How does a binder grip a surface where greasy and charged side chains sit side by side? On this DUF2249 domain-containing protein from Xanthomonadaceae, a largely helical site mixes leucines and a methionine with acidic groups and an arginine. Covering the hydrophobic parts risks stripping water from charges that then need new partners.

The target sequence: MRIRLDLRHLPPPEPMERILDALSTLAPGQWLDASTPMRPLPLWSLLGRDGFAWRLLEDAPGHARMAIWQRGDAAASVSVEASAPP

The starting binder, a nanobody: QVQLQESGGGLVQAGGSLRLSCAASGTISRIRTTGWYRQAPGKERELVASIFGGGNTNYADSVKGRFTISRDNAKNTVYLQMNSLKPEDTAVYYCAVEKYDLRNLGTAYTYWGQGTQVTVSS

In silico complex, binder last:
């Protein structure tokens, strides 16, 4: 199940706060579809350490869009692939 | 601030089981990990088990296969199921929560419970 967050209009640090809040309650089969105005490089460094997988869906000026889910969650992984065709 | 309430400790015979609970309240957003630590008399506090936001878990070698950490997000509660208890498991067990520090994501604020006594008799 996709949880959508469009955070492109928020000033720092609100995009990071909203992403981390959503991640702390992420359930099996869920994935976060987050849009931010810039690549959230500090976030990406901690995701692997804290047991998340992630994939960049869009990377354009003013729009970084990413999927984030729990590593090893096959249902979430399949749902992400279905939502981001090649 | 996060407030942590442990419960479920007590006296049990060797080979027995206990289930510890850690209920979190207060400002409980942006939690990175929740874990259980223990401290026996004359020893340093040691990690027993932890669970991360992404669902991965860590266990001390001495408890692997006997203890299971789990999380109930609806109740903001983390559990430690302790099976096949041994006298050397006797300790005060502490719940701890790490929250992300948004100003320095390499660090975290740690909040501790008051601890619950687990005593395993032979």
């Amino acid at each position: 199940m996709r949880i959508r967050l469009d955070l492109r209009h928020l000033p720092p640090p609100e995009p990071m706060e909203r992403i981390l809040d959503a991640l702390s309650t992420l359930a099996p089969g869920q994935w976060l579809d987050a849009s931010t105005p810039m690549r959230p490089l500090p976030l990406w460094s901690l995701l692997g350490r804290d047991g998340f997988a992630w994939r960049l869906l869009e990377d354009a000026p003013g729009h970084a869009r990413m999927a984030i889910w729990q590593r090893g969650d096959a249902a979430a992984s399949v749902s992400v692939e279905a939502s981001a065709p090649p | 601030q996060v407030q942590l309430q442990e419960s479920g400790g007590g006296l049990v015979q060797a080979g027995g089981s206990l289930r510890l609970s850690c209920a979190a309240s207060g400002t409980i957003s942006r939690i990175r990990t929740t874990g259980w630590y223990r401290q026996a008399p004359g020893k340093e506090r040691e990690l027993v088990a932890s669970i991360f936001g992404g669902g991965n878990t860590n266990y001390a070698d001495s408890v692997k296969g006997r203890f299971t950490i789990s999380r109930d997000n609806a109740k903001n509660t983390v559990y430690l199921q302790m099976n096949s208890l041994k006298p050397e498991d006797t300790a005060v067990y502490y719940c701890a929560v790490e929250k992300y520090d948004l100003r320095n994501l390499g660090t975290a604020y740690t909040y501790w419970g008051q601890g619950t006594q687990v005593t395993v008799s032979s």

Residues are numbered sequentially along each chain, not by an antibody scheme. All structures and binding effects here are computed, not measured in a laboratory.

## Edits across the binding loops

What does R30Y/G54T/Y100H do to the starting design? Predicted affinity falls. Originally, R30 in CDR1 forms a salt bridge with target D21, the backbone of G54 in CDR2 hydrogen-bonds to that of target D50, and Y100 in CDR3 lies against target L20, L46 and D50. The variant cannot be placed reliably, and any of the edits could be responsible.

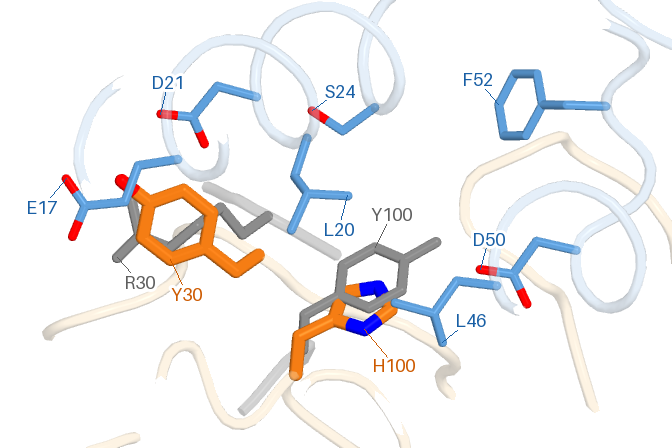
R30Y and Y100H near target L20, D21, L46 and D50, with old side chains gray, new ones orange and target residues blue. These views use one predicted model apiece and draw its polar contacts as dashes; a bond that most other predictions lack is treated as absent in the text.

## Glutamines and a leucine

How does G54Q/Y100L/G106Q fare? It comes out behind the start in the prediction, with its position uncertain. Leucine is hydrophobic but cannot reproduce Y100's hydrogen bond to target D50. The glutamines also add bulk where glycines approach target D50 and R49, so the cause is unresolved.

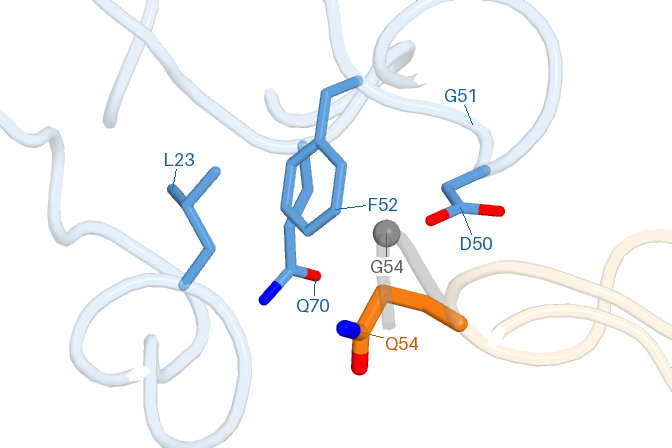
G54Q near target D50, G51, F52 and Q70.

## Two glycines and a new charge

Does G53Y/G55Q/L102D help? The result is a predicted loss, with no dependable binding geometry. In CDR2, G53 had a backbone hydrogen bond to target Q70, which G55 only grazed. In CDR3, aspartate replaces a leucine resting on target E17, so repulsion between acids may contribute.

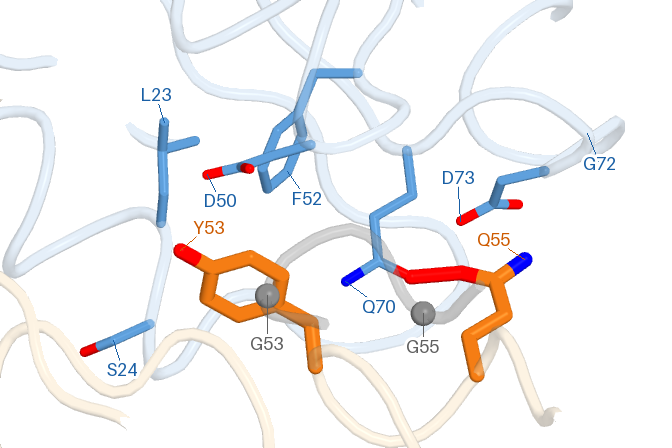
G53Y and G55Q near target L23, S24, F52 and Q70.

## Histidine at 53

What about G53H alone? Predicted binding is reduced, and no clear pose emerges. Glycine allows backbone shapes that other residues resist, so in this version of the loop histidine may disturb the hydrogen bond to target Q70.

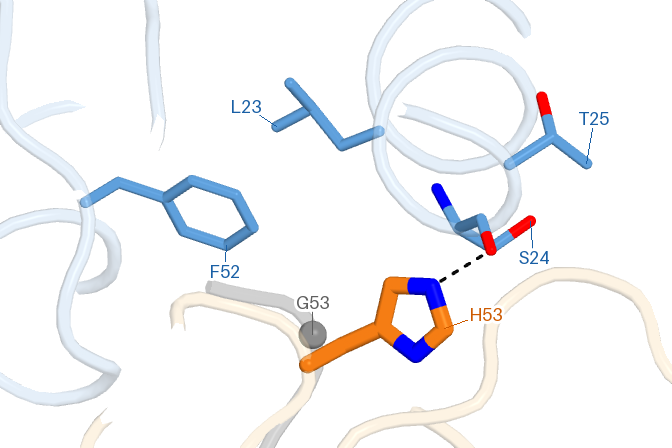
G53H near target L23, S24, T25 and F52.

## Arginine, valine and aspartate

What comes of S29R/L102V/A108D? This design earns a predicted gain and becomes the current lead. Where S29 in CDR1 only brushed target D21, R29 forms a salt bridge, although the binder's R30 loses its own. V102 keeps the contact with target E17 and adds P13, a natural partner for a small hydrophobic group.

D108 in CDR3 makes no consistent contact here, while the binder's N56 gains contacts along target R49, D50 and G51. No single edit can claim the credit.

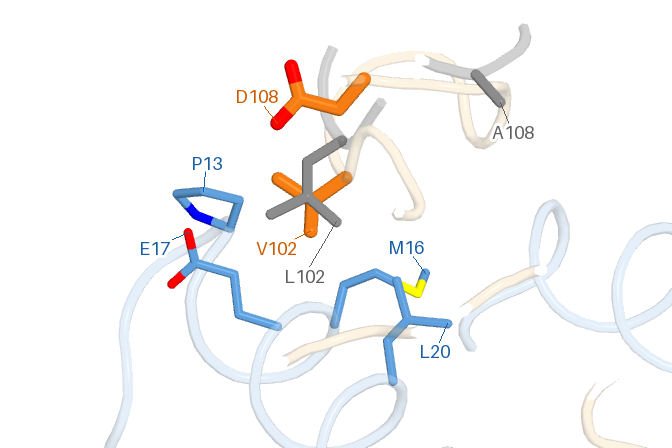
L102V and A108D, with target P13, M16, E17 and L20.

## Histidine in a new background

How does G53H behave on this lead? Predicted affinity falls sharply. Glycine was still hydrogen-bonding to target Q70 through its backbone, and the variant has no trustworthy pose. The edits in the other loops apparently do nothing to accommodate the ring.

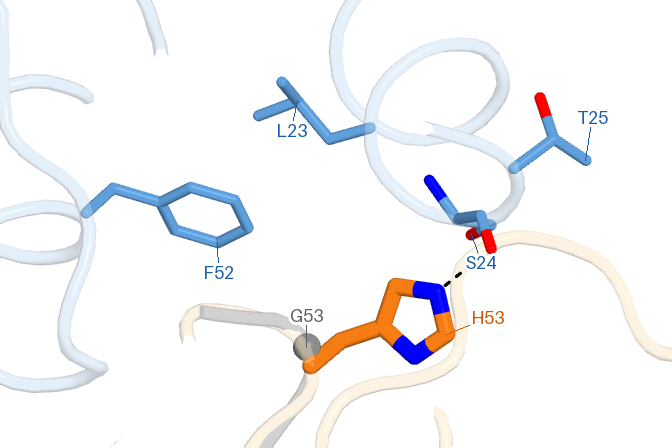
G53H beside target L23, S24, T25 and F52.

## The arginines of CDR1

What happens with R30N/R32E/F52I? It lands far behind in the prediction, without a settled pose. In the lead, R30 rests on target L20 and D21, and the binder's F52 in CDR2 rests on target D50. R32 sits near target R49, so reversing its charge looks attractive, but target D50 is nearby too and could repel a glutamate. The shorter residues at 30 and 52 may also give up packing.

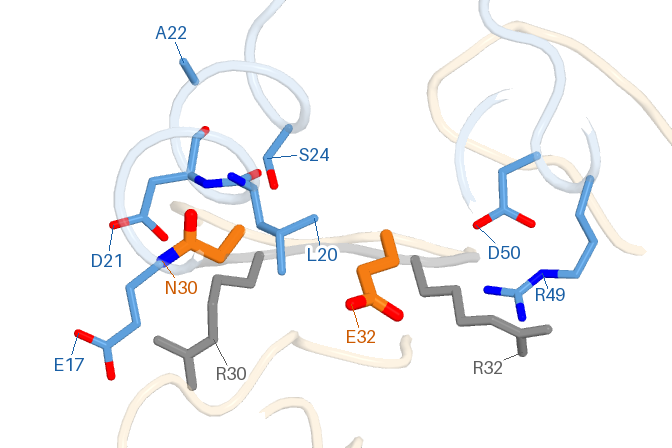
R30N and R32E near target L20, D21, R49 and D50, with the variant laid onto the earlier design's pose.

## The tyrosine hydroxyl

Is Y100F tolerated? It brings a predicted loss and an uncertain pose. Phenylalanine keeps the ring that covers target L20 and L46 but lacks the hydroxyl to hydrogen-bond with D50. Because this edit stands alone, it suggests that the polar tip matters along with the ring.

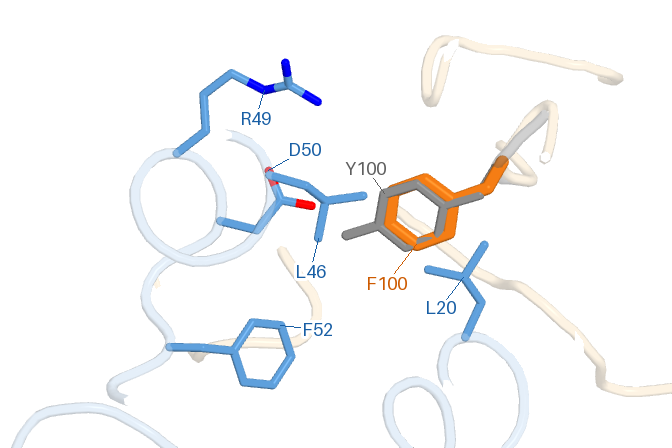
Y100F among target L20, L46, R49, D50 and F52.

## One methyl group

Does T33S make a difference? Predicted binding is improved, and the edit joins the lead. Neither threonine nor serine at this CDR1 position touches the target consistently, so the contacts do not explain the gain.

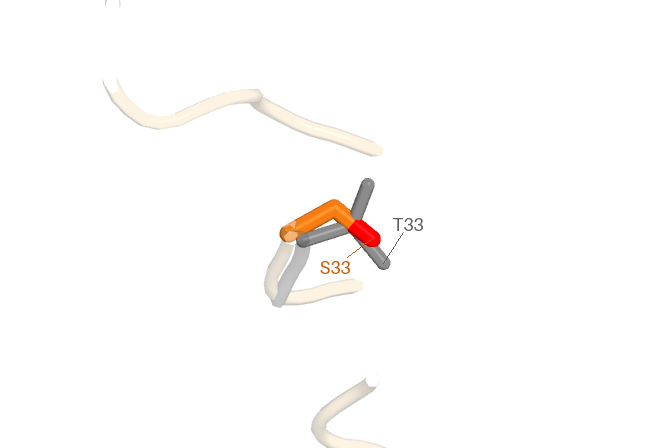
T33S, with no target residue close enough to be drawn.

## Two reversions and an asparagine

Where does R29S/G54N/V102L leave the design? It suffers a large predicted loss and cannot be positioned with confidence. The reversions remove R29's salt bridge with target D21 and enlarge the valine lying on target M16 and E17. Asparagine replaces the glycine whose backbone bonds to target D50, but its own effect cannot be separated from theirs.

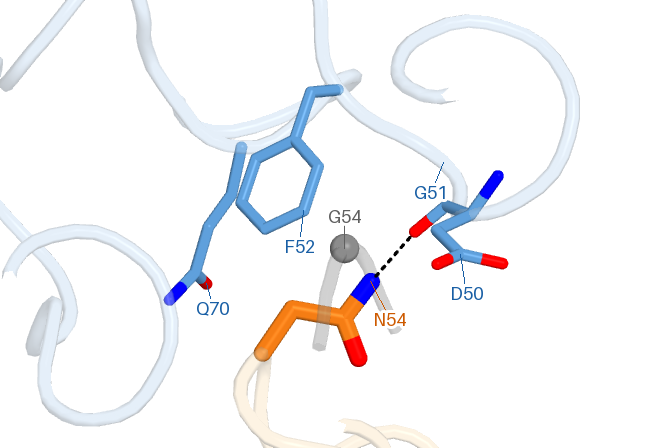
G54N near target D50, G51, F52 and Q70.

## Histidine alongside S33

How does G53H fare with S33 in place? It comes out behind in the prediction, this time with a pose to inspect. H53 keeps the backbone bond to target Q70, leans on target S24 and hydrogen-bonds to its backbone.

CDR1 seems to pay for this. The binder's R30 regains its salt bridge with target D21, but R29 loses packing there, and backbone bonds from R30 to D21 and from the binder's I31 to S24 disappear. New local contacts may cost more elsewhere than they bring.

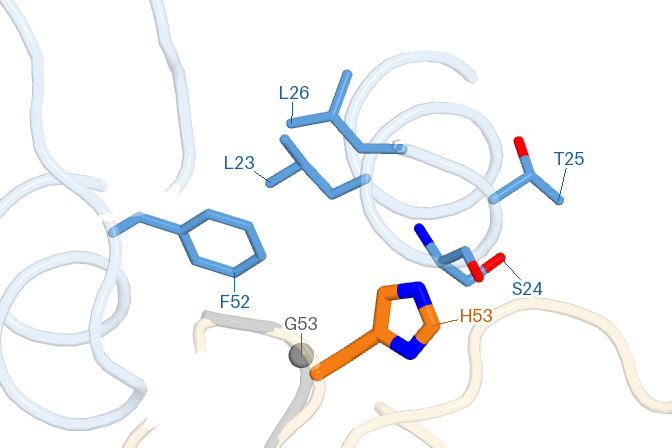
G53H near target L23, S24, L26 and F52.

## Neighboring edits and a phenylalanine

What does G53H/G54N/R103F do? Predicted affinity rises, and this becomes the current lead. The glycines' backbone bonds give way to new contacts: H53 lies against target S24 and F52, and N54 hydrogen-bonds to target Q70. In CDR3, F103 rests on target P13, a pairing of rings, where arginine had no lasting contact.

The binder's L105 also reaches target L43, while CDR1 loses backbone bonds to target S24. Since G53H alone was a predicted loss, its value seems to depend on its companions, though their shares are unknown.

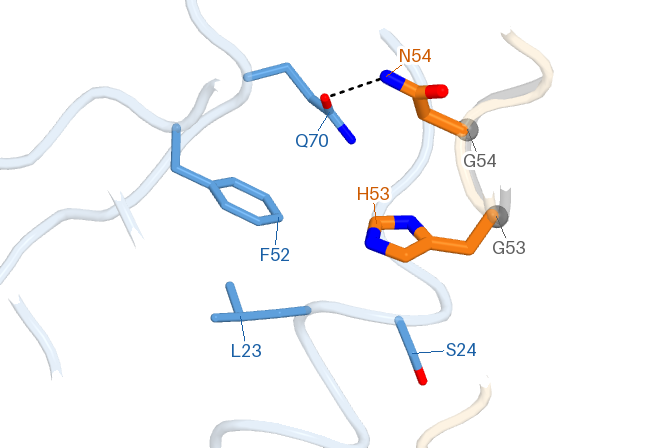
G53H and G54N near target L23, S24, F52 and Q70, with the old binder laid onto the new pose.

## A ring at 54

Can N54H stand in for the asparagine? Predicted binding is greatly reduced. Histidine still touches target Q70 but loses the hydrogen bond, and a restored salt bridge between the binder's R30 and target D21 does not compensate. In this arrangement of CDR2, the amide's geometry probably suits Q70 better.

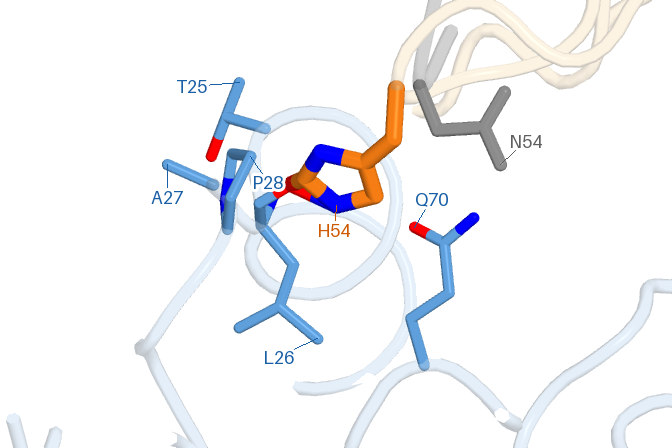
N54H near target L26, A27, P28 and Q70.

## Acid to amide

What is the effect of D101N in CDR3? It comes out ahead in the prediction and is carried forward. Neither residue contacts the target steadily. Removing a negative charge might help near an acidic surface, but the contacts offer no direct explanation.

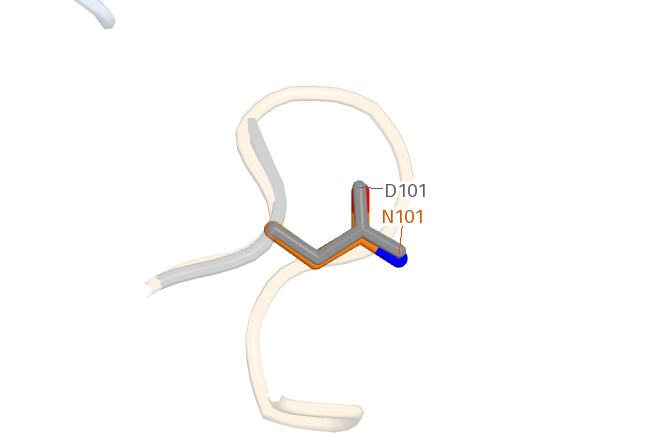
D101N, with no target residue close enough to be drawn.

## An aromatic residue at 32

How does R32F compare with the lead? It produces a steep predicted loss, and the pose becomes unreliable. The binder's R32 lies against target R49 and D50, forming a salt bridge with the latter. Phenylalanine removes both the like-charge encounter and the bridge, suggesting that the attraction outweighs the repulsion.

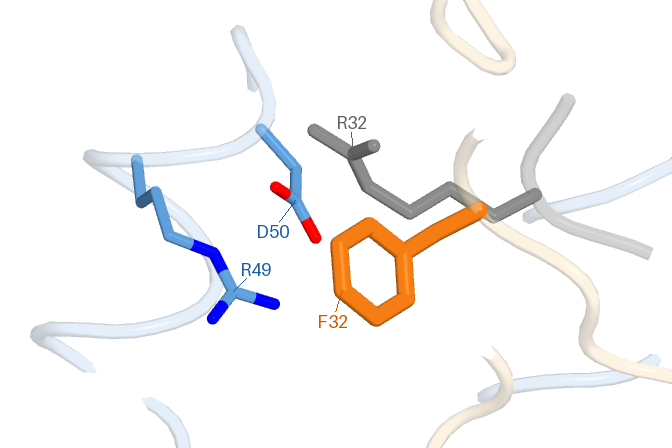
R32F beside target R49 and D50.

## Charges in place of hydrophobic residues

What follows from I31E/V102K/F103I? Predicted affinity falls a long way, with no well-defined pose. I31 in CDR1 only skims target S24, but V102 nestles against target P13, M16 and E17, and F103 covers P13. Lysine might pair with E17, yet it brings charge to a partly hydrophobic patch, while isoleucine gives up the flat ring. Any of the three could contribute.

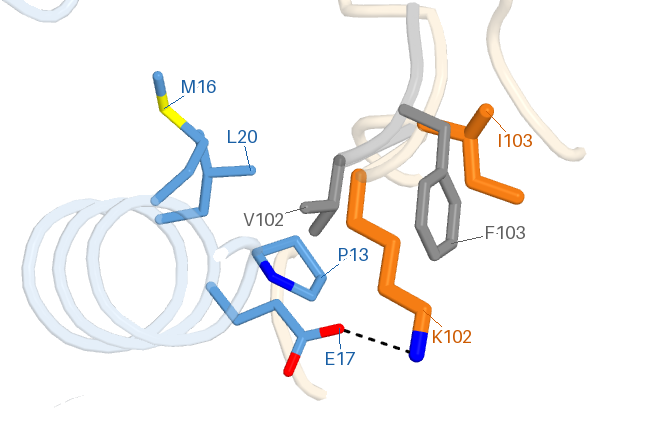
V102K and F103I near target P13, M16, E17 and L20.

## What this target asks of a binder

The best design overall carries S29R/T33S/G53H/G54N/D101N/L102V/R103F/A108D. It finishes far ahead of the start in predicted binding, with a confidently modelled interface.

Its sequence: QVQLQESGGGLVQAGGSLRLSCAASGTIRRIRSTGWYRQAPGKERELVASIFHNGNTNYADSVKGRFTISRDNAKNTVYLQMNSLKPEDTAVYYCAVEKYNVFNLGTDYTYWGQGTQVTVSS

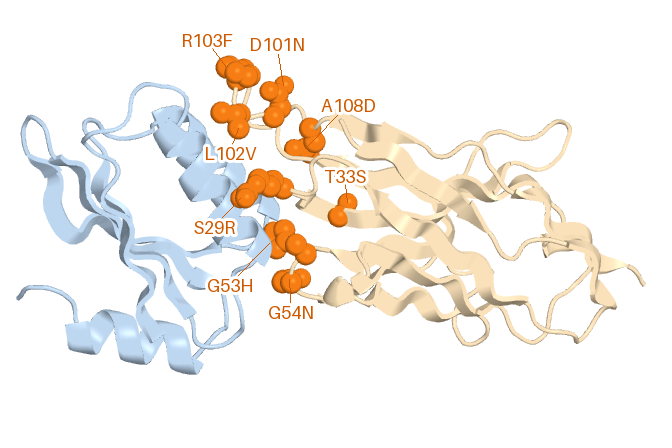
The final complex, with the target pale blue, the binder pale orange and side chains that differ from the start as orange spheres.

The predictions favor charged partners for the target's charges. The binder's R29 pairs with target D21, R32 with D50 and, in this final model, D108 with R49. The binder's R30 lies across target E17, L20 and D21.

They also favor hydrophobic cover from CDR3. V102 and F103 meet the patch around target P13, and L105 spans target M16, P42, L43 and L46. Y100 serves both kinds of chemistry, with a ring for target L20 and L46 and a hydroxyl for D50.

In CDR2, the binder's F52 rests on target D50, H53 sits against target S24 and F52, and the amide of N54 bonds to target Q70. Away from direct contact, S33 and N101 are preferred for unclear reasons.

The clearest things to avoid, going by the predictions for single edits, are removing the hydroxyl at 100, replacing R32 with phenylalanine, swapping N54 for histidine and introducing H53 on its own. Charged residues at 102 also appear only in designs with predicted losses, though always alongside other edits.